Minibinder mutations against a CBM2 domain: questions and predictions

The target is a CBM2 domain-containing protein from Catellatospora, and the sequence shown may be one domain of it. The binder is a minibinder of 66 residues.

Target sequence: MRRTIAAAVTLLAVALPAPASAEPAVTCVYTFTAYPNGFTATIDIRNQGPRLDSWSLRWTVPDGTQLGNAWAARMTQPTPLELTAVNQPWNGTVASGGRISFGWTAVAPTATTPTDITVNGTRC
Starting binder sequence: NNSSSSEDEAMLKMLRQMQSMLPEALDQLRRYMAENGAEDDENARAEEEALESMLAMVDMQIAMLQ

The two are predicted to dock like this:
């Protein structure tokens, strides 16, 4: 008695729409290119919330990081372990659904991706 | 002895990243000026000149390393 159990009509209604986990209003995409004594990096700020009228970012860096050139943001290194970036006068407005990018170079023994980037005080 | 070719390769990678990003920054600034009628905004004009100069320097350094 050999019987194929082909009668299981499995209706896959399981296309789970991923509920966006509570998607943050502002997200950051960090990319970098490393070389032996430093790196270049960019942050792409993506706004899915209300219009931003300015942006101010802060994140930590490994010991030995020294900020070099920056573009599209005014950047400072207020402590040896911190970088900050604020908008220029011409790029502080980010519409809902919009994005803006800035970049920099650094002298550093290593390059790592920060895990603590904030935009206007909120983790992105 | 001068810098090694490995140092030149690292510098070139950095410069090419800057070369890819600076035109985007210039485009954003120029859109700001057009949309806001900022023809007399001295800060916007100074920033445009600074970005143009940085891009020109990057282009020149790439040419010198190739």

The site is a face of the target built from strands and loops. The strands supply T31, F32, T33, Y35, T40, A41, T42, D44, A70, W71, R99, I100, S101, F102 and G103, and the loops supply A72, Q88, P89, W90 and N91. It is a mixed surface: two tryptophans and other greasy side chains, a run of threonines, one acid (D44) and one base (R99). Domains of this family typically bind polysaccharides such as cellulose through exposed aromatic residues.

All structures and effects described here are computed, not measured at the bench. Whether any of these designs really binds is unknown.

Each mutant is made from the current lead, the best-ranked design up to that point, and compared with it. The first lead is the starting binder. The modelling does not settle on a dependable placement for it, so its contacts cannot be listed.

1. What happens when helix 1 of the binder takes M14K and Y32F together?

Prediction: the double mutant ranks worse, and the starting binder stays the current lead. M14K replaces a flexible, greasy side chain with a positively charged one, while Y32F keeps the aromatic ring but removes its hydroxyl. Neither the lead nor the mutant has a reliable pose, so no contact explains the drop. A charge placed where a greasy side chain stood may be part of the cost, but the two mutations arrive together and cannot be judged separately.

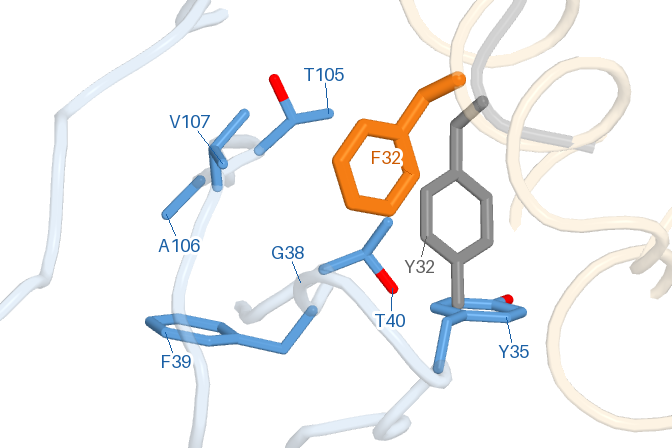
Close-up of Y32F, with the old binder laid onto the new pose: old side chain gray, new one orange, and target residues Y35, G38, F39, T40, T105, A106 and V107 in blue. The close-ups each come from a single predicted structure, whose polar contacts are dashed; only those that persist from model to model count as bonds in the text.

2. How does M21I, a swap of one greasy side chain for another on helix 1, affect the ranking?

Prediction: M21I is predicted to be deleterious, so the lead does not change. Methionine and isoleucine are both hydrophobic, but methionine is longer and unbranched, while isoleucine is shorter and branched close to the backbone. That difference in shape may matter here. It remains a guess, because neither version is placed with confidence and there are no trustworthy contacts to compare.

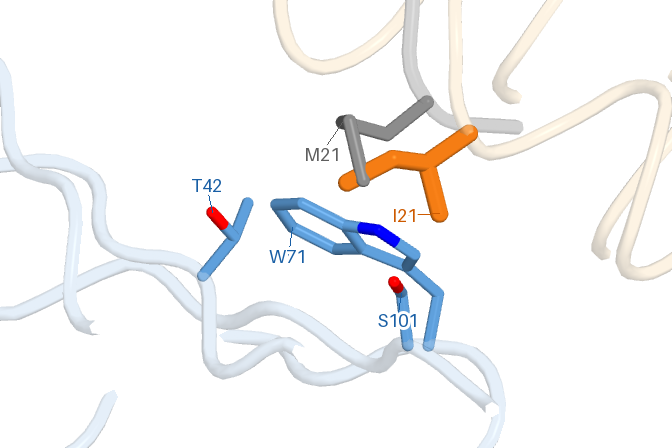
Close-up of M21I, with target residues T42, W71 and S101 drawn.

3. What does A25P do, placing a proline within helix 1?

Prediction: the mutation is predicted to be neutral, ranking about level with the lead, which is kept. Proline usually disturbs a helix when it sits inside one, so a flat result may look surprising. One possible reading is that a binder without a settled pose has little to lose. The contacts cannot confirm this, since none is dependable before or after the change, and the result says little about how position 25 behaves in a well-placed binder.

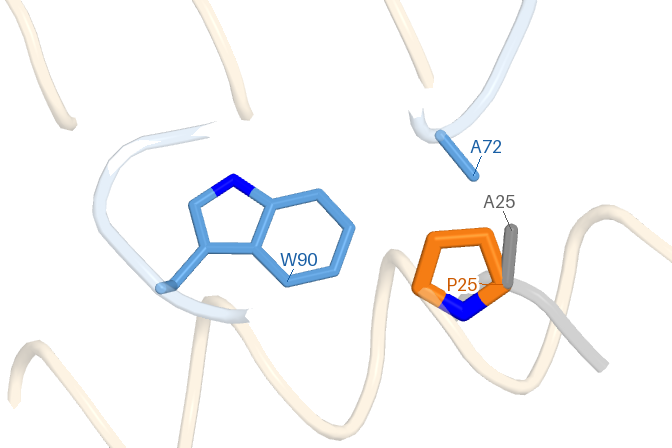
Close-up of A25P, with target residues A72 and W90 drawn.

4. Two neighbors on helix 1 change at once, Q28S + L29F. How does the mutant compare?

Prediction: it ranks worse than the current lead and is not carried forward. Q28S shortens a polar side chain, and L29F exchanges a greasy side chain for a bulkier aromatic one. Either change could disturb the fit, one by leaving space and the other by filling it. With no reliable pose on either side of the comparison, the loss cannot be traced to a contact or assigned to one of the pair.

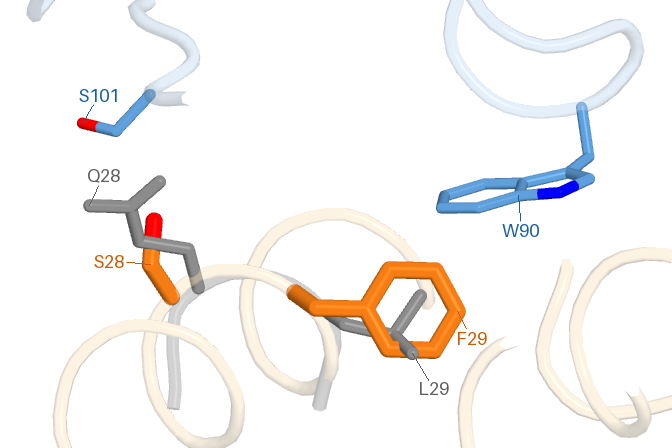
Close-up of Q28S and L29F, with the old binder laid onto the new pose and target residues W90 and S101 drawn.

5. What if Y32 on helix 1 becomes tryptophan, as Y32W?

Prediction: there is no real change in rank, and the starting binder remains the lead. Tyrosine and tryptophan are both large aromatic side chains that also carry a polar group, which may be why one can stand in for the other. This is an inference from general chemistry only, as the pose is still too uncertain to show what either side chain meets on the target.

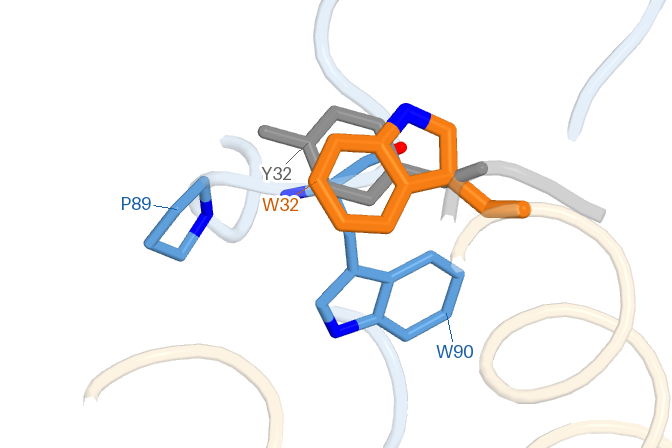
Close-up of Y32W, with target residues P89 and W90 drawn.

6. How does the binder fare with one mutation on each helix, Y32F on helix 1 and L51I on helix 2?

Prediction: the pair is predicted to be deleterious, and the lead stands. Y32F again removes the hydroxyl from an aromatic side chain. L51I keeps the size and greasiness of leucine but moves the branch closer to the backbone. Both are modest changes on paper. The modelling gives no firm contacts for either residue, so the reason for the lower rank stays open, as does the share each mutation has in it.

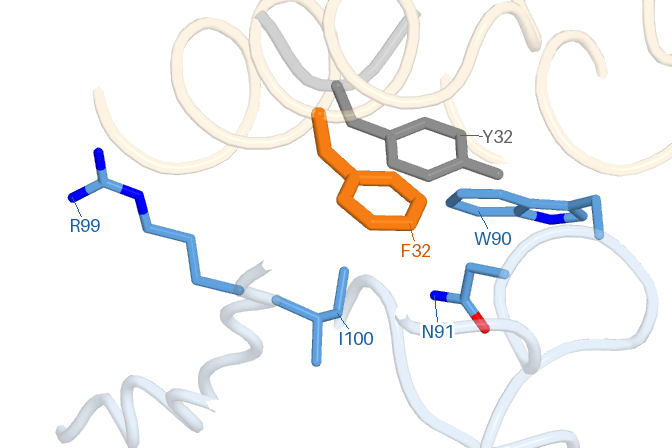
Close-up of Y32F, with the old binder laid onto the new pose and target residues W90, N91, R99 and I100 drawn.

7. Does adding a positive charge through Q17R, together with Y32F, change the picture on helix 1?

Prediction: it does, for the worse, and the mutant is set aside. Q17R turns a neutral polar side chain into a longer, positively charged one. Such a charge helps only if it finds a suitable partner, and without a dependable pose there is no sign of whether it does. Y32F has now appeared in several lower-ranked mutants, but always beside another mutation, so its own effect is still not isolated.

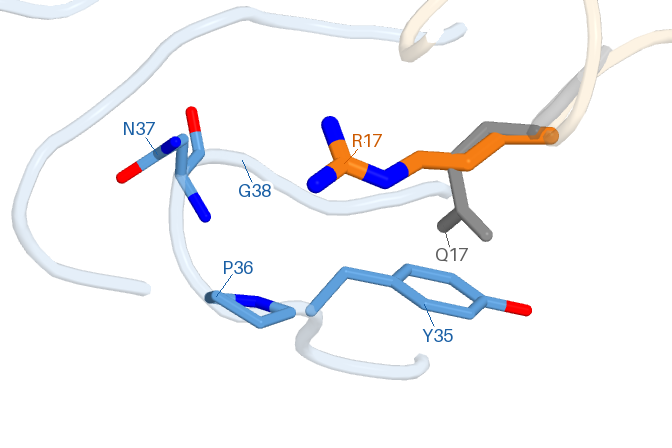
Close-up of Q17R, with the old binder laid onto the new pose and target residues Y35, P36, N37 and G38 drawn.

8. What is the effect of L22Q, which puts a polar side chain in place of a greasy one on helix 1?

Prediction: L22Q ranks worse, leaving the starting binder as the current lead. Leucine is hydrophobic, whereas glutamine prefers water or a hydrogen-bonding partner. The likely inference is that position 22 favors a greasy side chain. The mutation is tested alone, so the effect belongs to it, although the contacts behind it cannot be read from an unsettled pose.

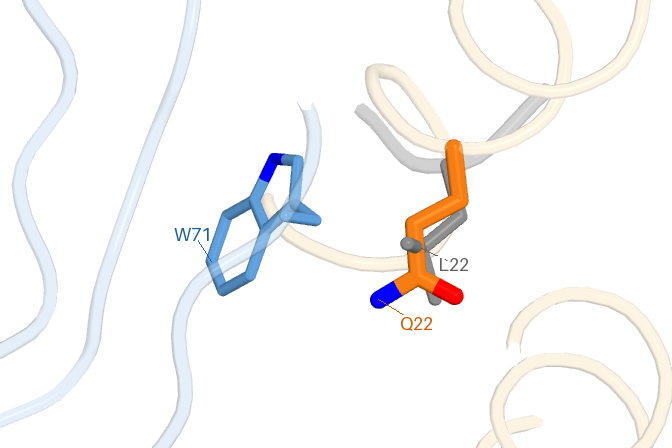
Close-up of L22Q, with target residue W71 drawn.

9. How does the double mutant Q17R + L22F, with both changes on helix 1, rank?

Prediction: it ranks far better and becomes the current lead. The binder now has a modelled pose that can be read. R17 packs against the target's T42, forms a hydrogen bond with it, and makes a salt bridge with the target's D44. F22 lies against the target's W71. The chemistry is plausible on both counts: opposite charges attract, and one aromatic side chain suits another. The two mutations come together, however, so neither can claim the gain, and the old contacts are not known well enough for a direct comparison.

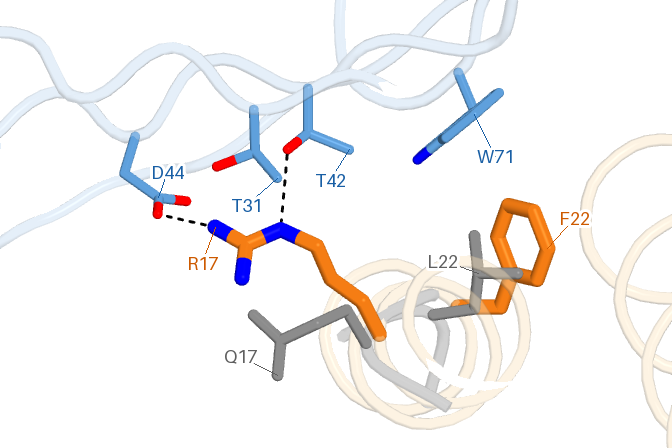
Close-up of Q17R and L22F, with the old binder laid onto the new pose and target residues T31, T42, D44 and W71 drawn.

10. With R17 and F22 in place, what does Q28M do on helix 1?

Prediction: Q28M is predicted to be beneficial, and the mutant takes over as the current lead. In the previous lead, Q28 makes only slight contact with the target's W90, N91 and I100. M28 packs firmly against all three, probably because a greasy side chain suits the tryptophan and isoleucine better than a polar one. Elsewhere, the binder's A25 and L51 now pack against W90, and its Y32 against P89. There are losses too: M18 no longer packs on T40, and E47 gives up a hydrogen bond to Q88. The overall rank still rises.

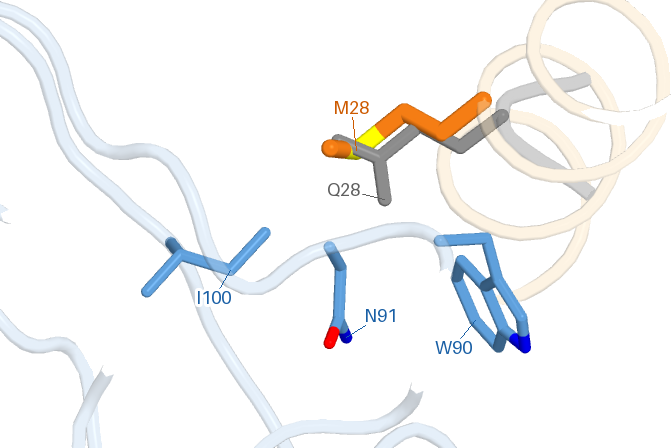
Close-up of Q28M, with target residues W90, N91 and I100 drawn.

11. What follows from A10K on helix 1 combined with R45I on helix 2?

Prediction: the combination is predicted to be neutral, so the lead carrying R17, F22 and M28 is retained. Residue 10 holds the target's T33 through a hydrogen bond from the binder's backbone, and that bond is present with either alanine or lysine. Residue 45 has no lasting contact with the target before or after the mutation. Little changes at the interface, which fits the flat result.

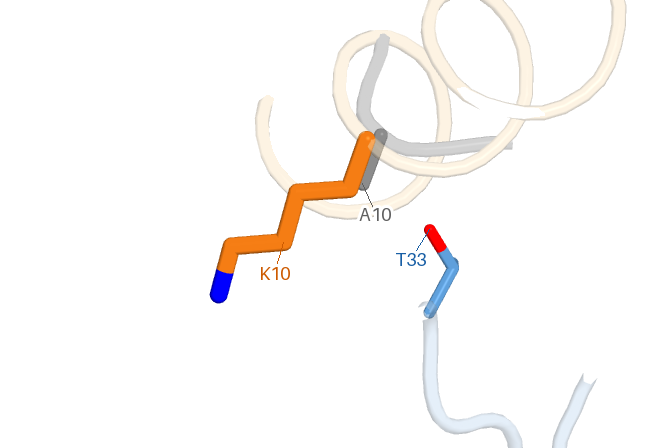
Close-up of A10K, with target residue T33 drawn.

12. M21I is now made in the current lead, where the binder has a readable pose. What is its effect?

Prediction: the mutant ranks far worse, and the lead keeps its M21. There, M21 packs against four target residues: T42, W71, S101 and F102. I21 keeps T42 and S101 but loses the two aromatic ones, W71 and F102. A likely reason is that isoleucine, being shorter and branched, cannot cover the same surface as methionine. Both are greasy, so hydrophobic character alone does not satisfy this position.

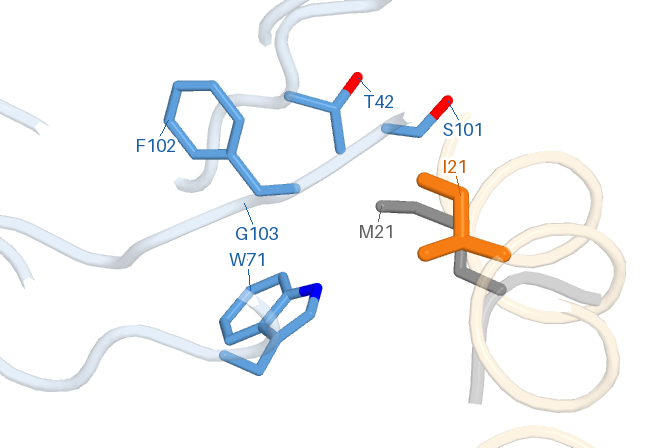
Close-up of M21I, with target residues T42, W71, S101, F102 and G103 drawn.

13. How does the lead respond to E9A + A10K, two adjacent mutations near the start of helix 1?

Prediction: it ranks about the same, and the lead is unchanged. E9 has no steady contact with the target, and neither does A9. At position 10 the backbone hydrogen bond to the target's T33 is no longer seen, and K10 only grazes that residue. The rank hardly responds, which suggests that this one bond contributes little to the predicted binding.

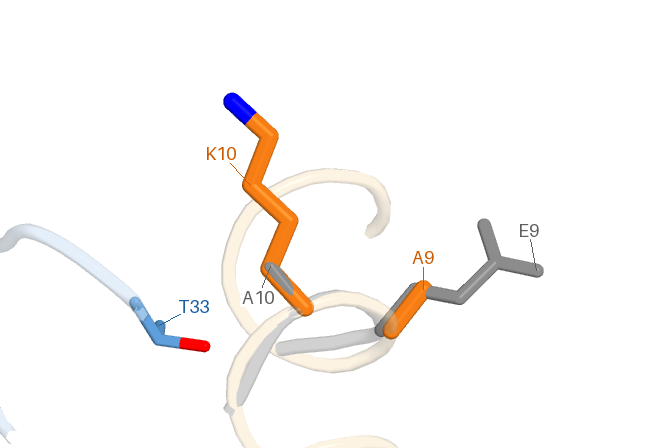
Close-up of A10K and E9A, with target residue T33 drawn.

14. What does S53K do on helix 2?

Prediction: S53K is predicted to be neutral and is not carried forward. Neither the small serine nor the long, charged lysine makes a steady contact with the target. A position away from the interface can often change in size and charge without much effect on the predicted binding, and that is the simplest reading here.

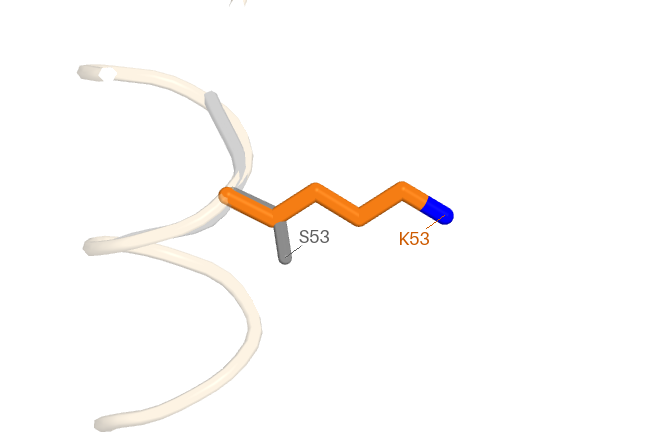
Close-up of S53K, with no target residue close enough to be drawn.

15. And what does A10K do by itself?

Prediction: the single mutant ranks level with the current lead, which stays in place. The backbone hydrogen bond from residue 10 to the target's T33 survives the change from alanine to lysine. Since the backbone makes this contact, it need not depend on which side chain is present. The added positive charge brings no new contact to improve the rank.

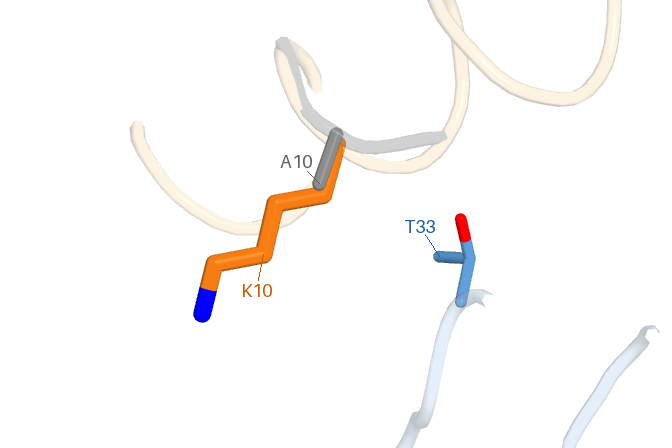
Close-up of A10K, with target residue T33 drawn.

16. How does M21I rank when it is paired with E49K on helix 2?

Prediction: this pair ranks far worse than the lead and is dropped. I21 again packs on the target's T42 and S101 but not on W71 or F102, both of which M21 reaches. E49K reverses a charge at a position that has no steady contact with the target in either form. The lost aromatic contacts are the visible change, and M21I alone gives a loss of similar size, so E49K offers no evident rescue.

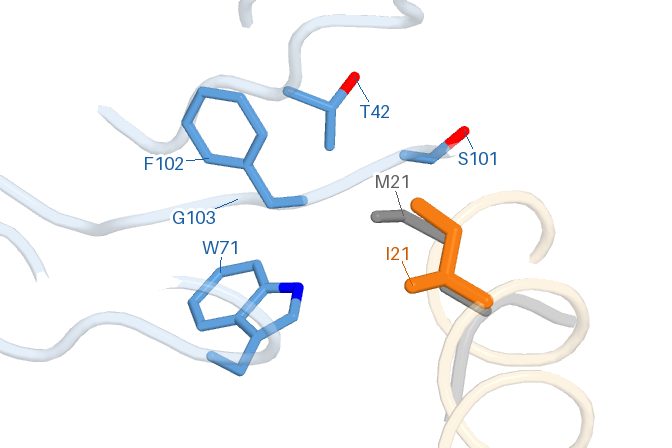
Close-up of M21I, with target residues T42, W71, S101, F102 and G103 drawn.

17. What is the result of S3G together with M21I, both on helix 1?

Prediction: the double mutant is predicted to be deleterious, and the current lead holds. Residue 3 has no steady contact with the target as serine or as glycine. Residue 21 once more loses W71 and F102 when it becomes isoleucine. This time the salt bridge between the binder's R17 and the target's D44 disappears as well. Weaker cover over the aromatic residues is a reasonable explanation, but the contacts do not show why the salt bridge goes.

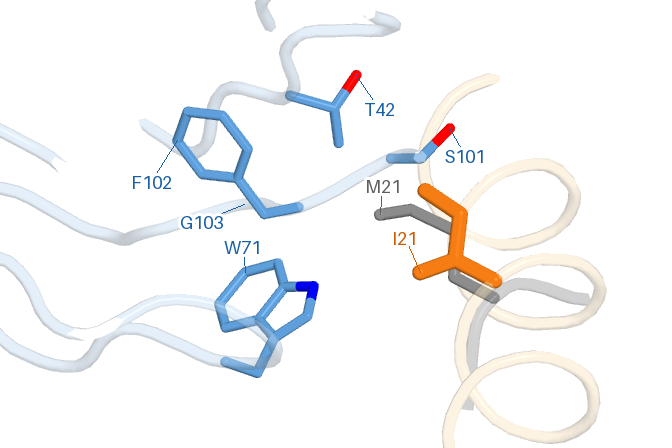
Close-up of M21I, with target residues T42, W71, S101, F102 and G103 drawn.

18. Does Q19R alter the outcome when it accompanies M21I on helix 1?

Prediction: the mutant ranks far worse, so the lead is kept. Residue 19 makes no steady contact with the target, and the arginine finds no partner there. I21 shows the same shortfall against W71 and F102, and the binder's M14 also stops packing on T42. The result agrees with M21I alone, so the added positive charge does not appear to compensate.

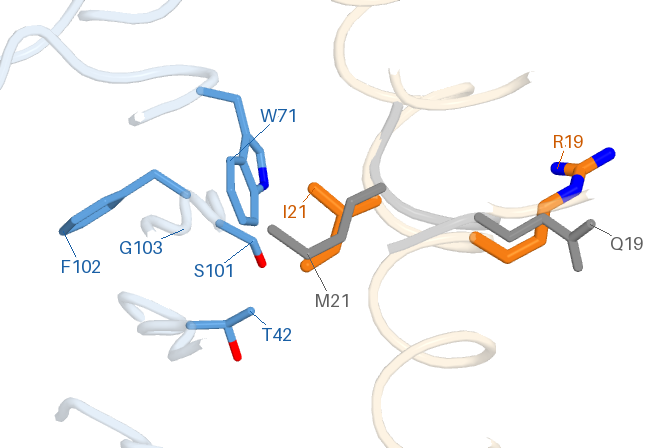
Close-up of M21I and Q19R, with target residues T42, W71, S101, F102 and G103 drawn.

19. How does the current lead take A25V, a slightly larger greasy side chain on helix 1?

Prediction: A25V ranks far worse, and the lead is unchanged. A25 packs on the target's W90. V25 keeps that contact and adds A72, so the local picture looks fuller, not poorer. The losses are elsewhere: M14 no longer packs on T42, nor M21 on F102. Valine's extra bulk may push the helix slightly out of place, though the contacts only hint at this.

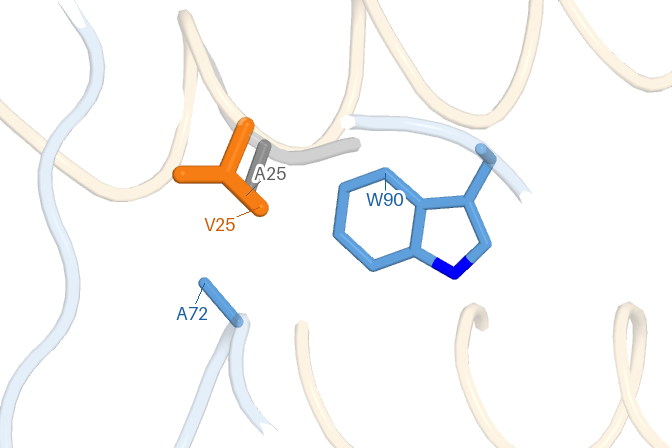
Close-up of A25V, with target residues A72 and W90 drawn.

The best design overall is the starting binder with Q17R, L22F and Q28M. It ranks far better than the start, and its modelled interface is confident.

Final binder sequence: NNSSSSEDEAMLKMLRRMQSMFPEALDMLRRYMAENGAEDDENARAEEEALESMLAMVDMQIAMLQ

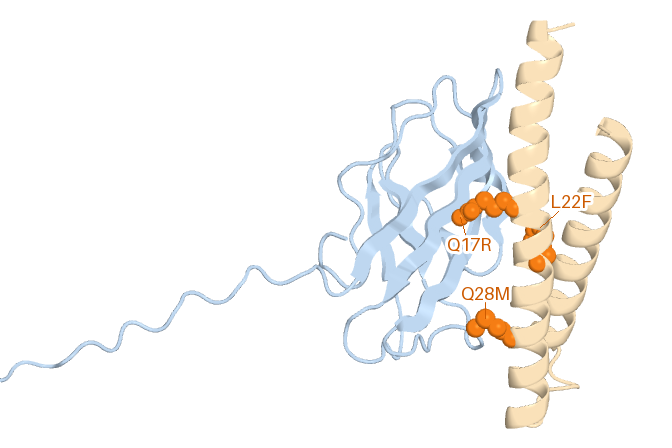
The whole final complex, with the target in pale blue, the binder in pale orange, and the side chains that differ from the start shown as orange spheres.

What does this target want from a binder? The predictions favor a mostly greasy helix 1 laid across the two tryptophans, with charges only where a partner waits.

Around the target's W71, the binder uses M18, M21, F22 and M54. Position 21 gives the clearest lesson: it wants methionine, and isoleucine ranks lower in every mutant that carries it. Position 22 wants a greasy side chain. Glutamine ranks worse there, while phenylalanine belongs to the strongly improved pair, though its own share is unproven.

Around W90, the binder gathers A25, M28, L29, Y32, E47 and L51. Position 28 favors methionine over glutamine. Position 25 should stay small in the placed binder, since valine is costly; the neutral proline result comes from a binder without a settled pose and is no recommendation. At position 32 an aromatic side chain meets P89 and W90. Tryptophan is neutral there in the starting binder, and phenylalanine has been seen only in lower-ranked combinations.

At the threonine-rich edge, M14 packs on T31, F32, T33, T40 and T42, so a long greasy side chain looks suitable. Lysine there has been tried only beside Y32F, which leaves its cost uncertain. R17 pairs with D44 and T42, and E24 pairs with R99; these matches of opposite charge are worth keeping, although neither has been tested in isolation.

Positions 10 and 53 tolerate lysine in the lead, but the change brings no gain. The predictions advise against shortening or branching the side chain at 21, adding bulk at 25, and placing a polar group at 22 where the binder faces W71.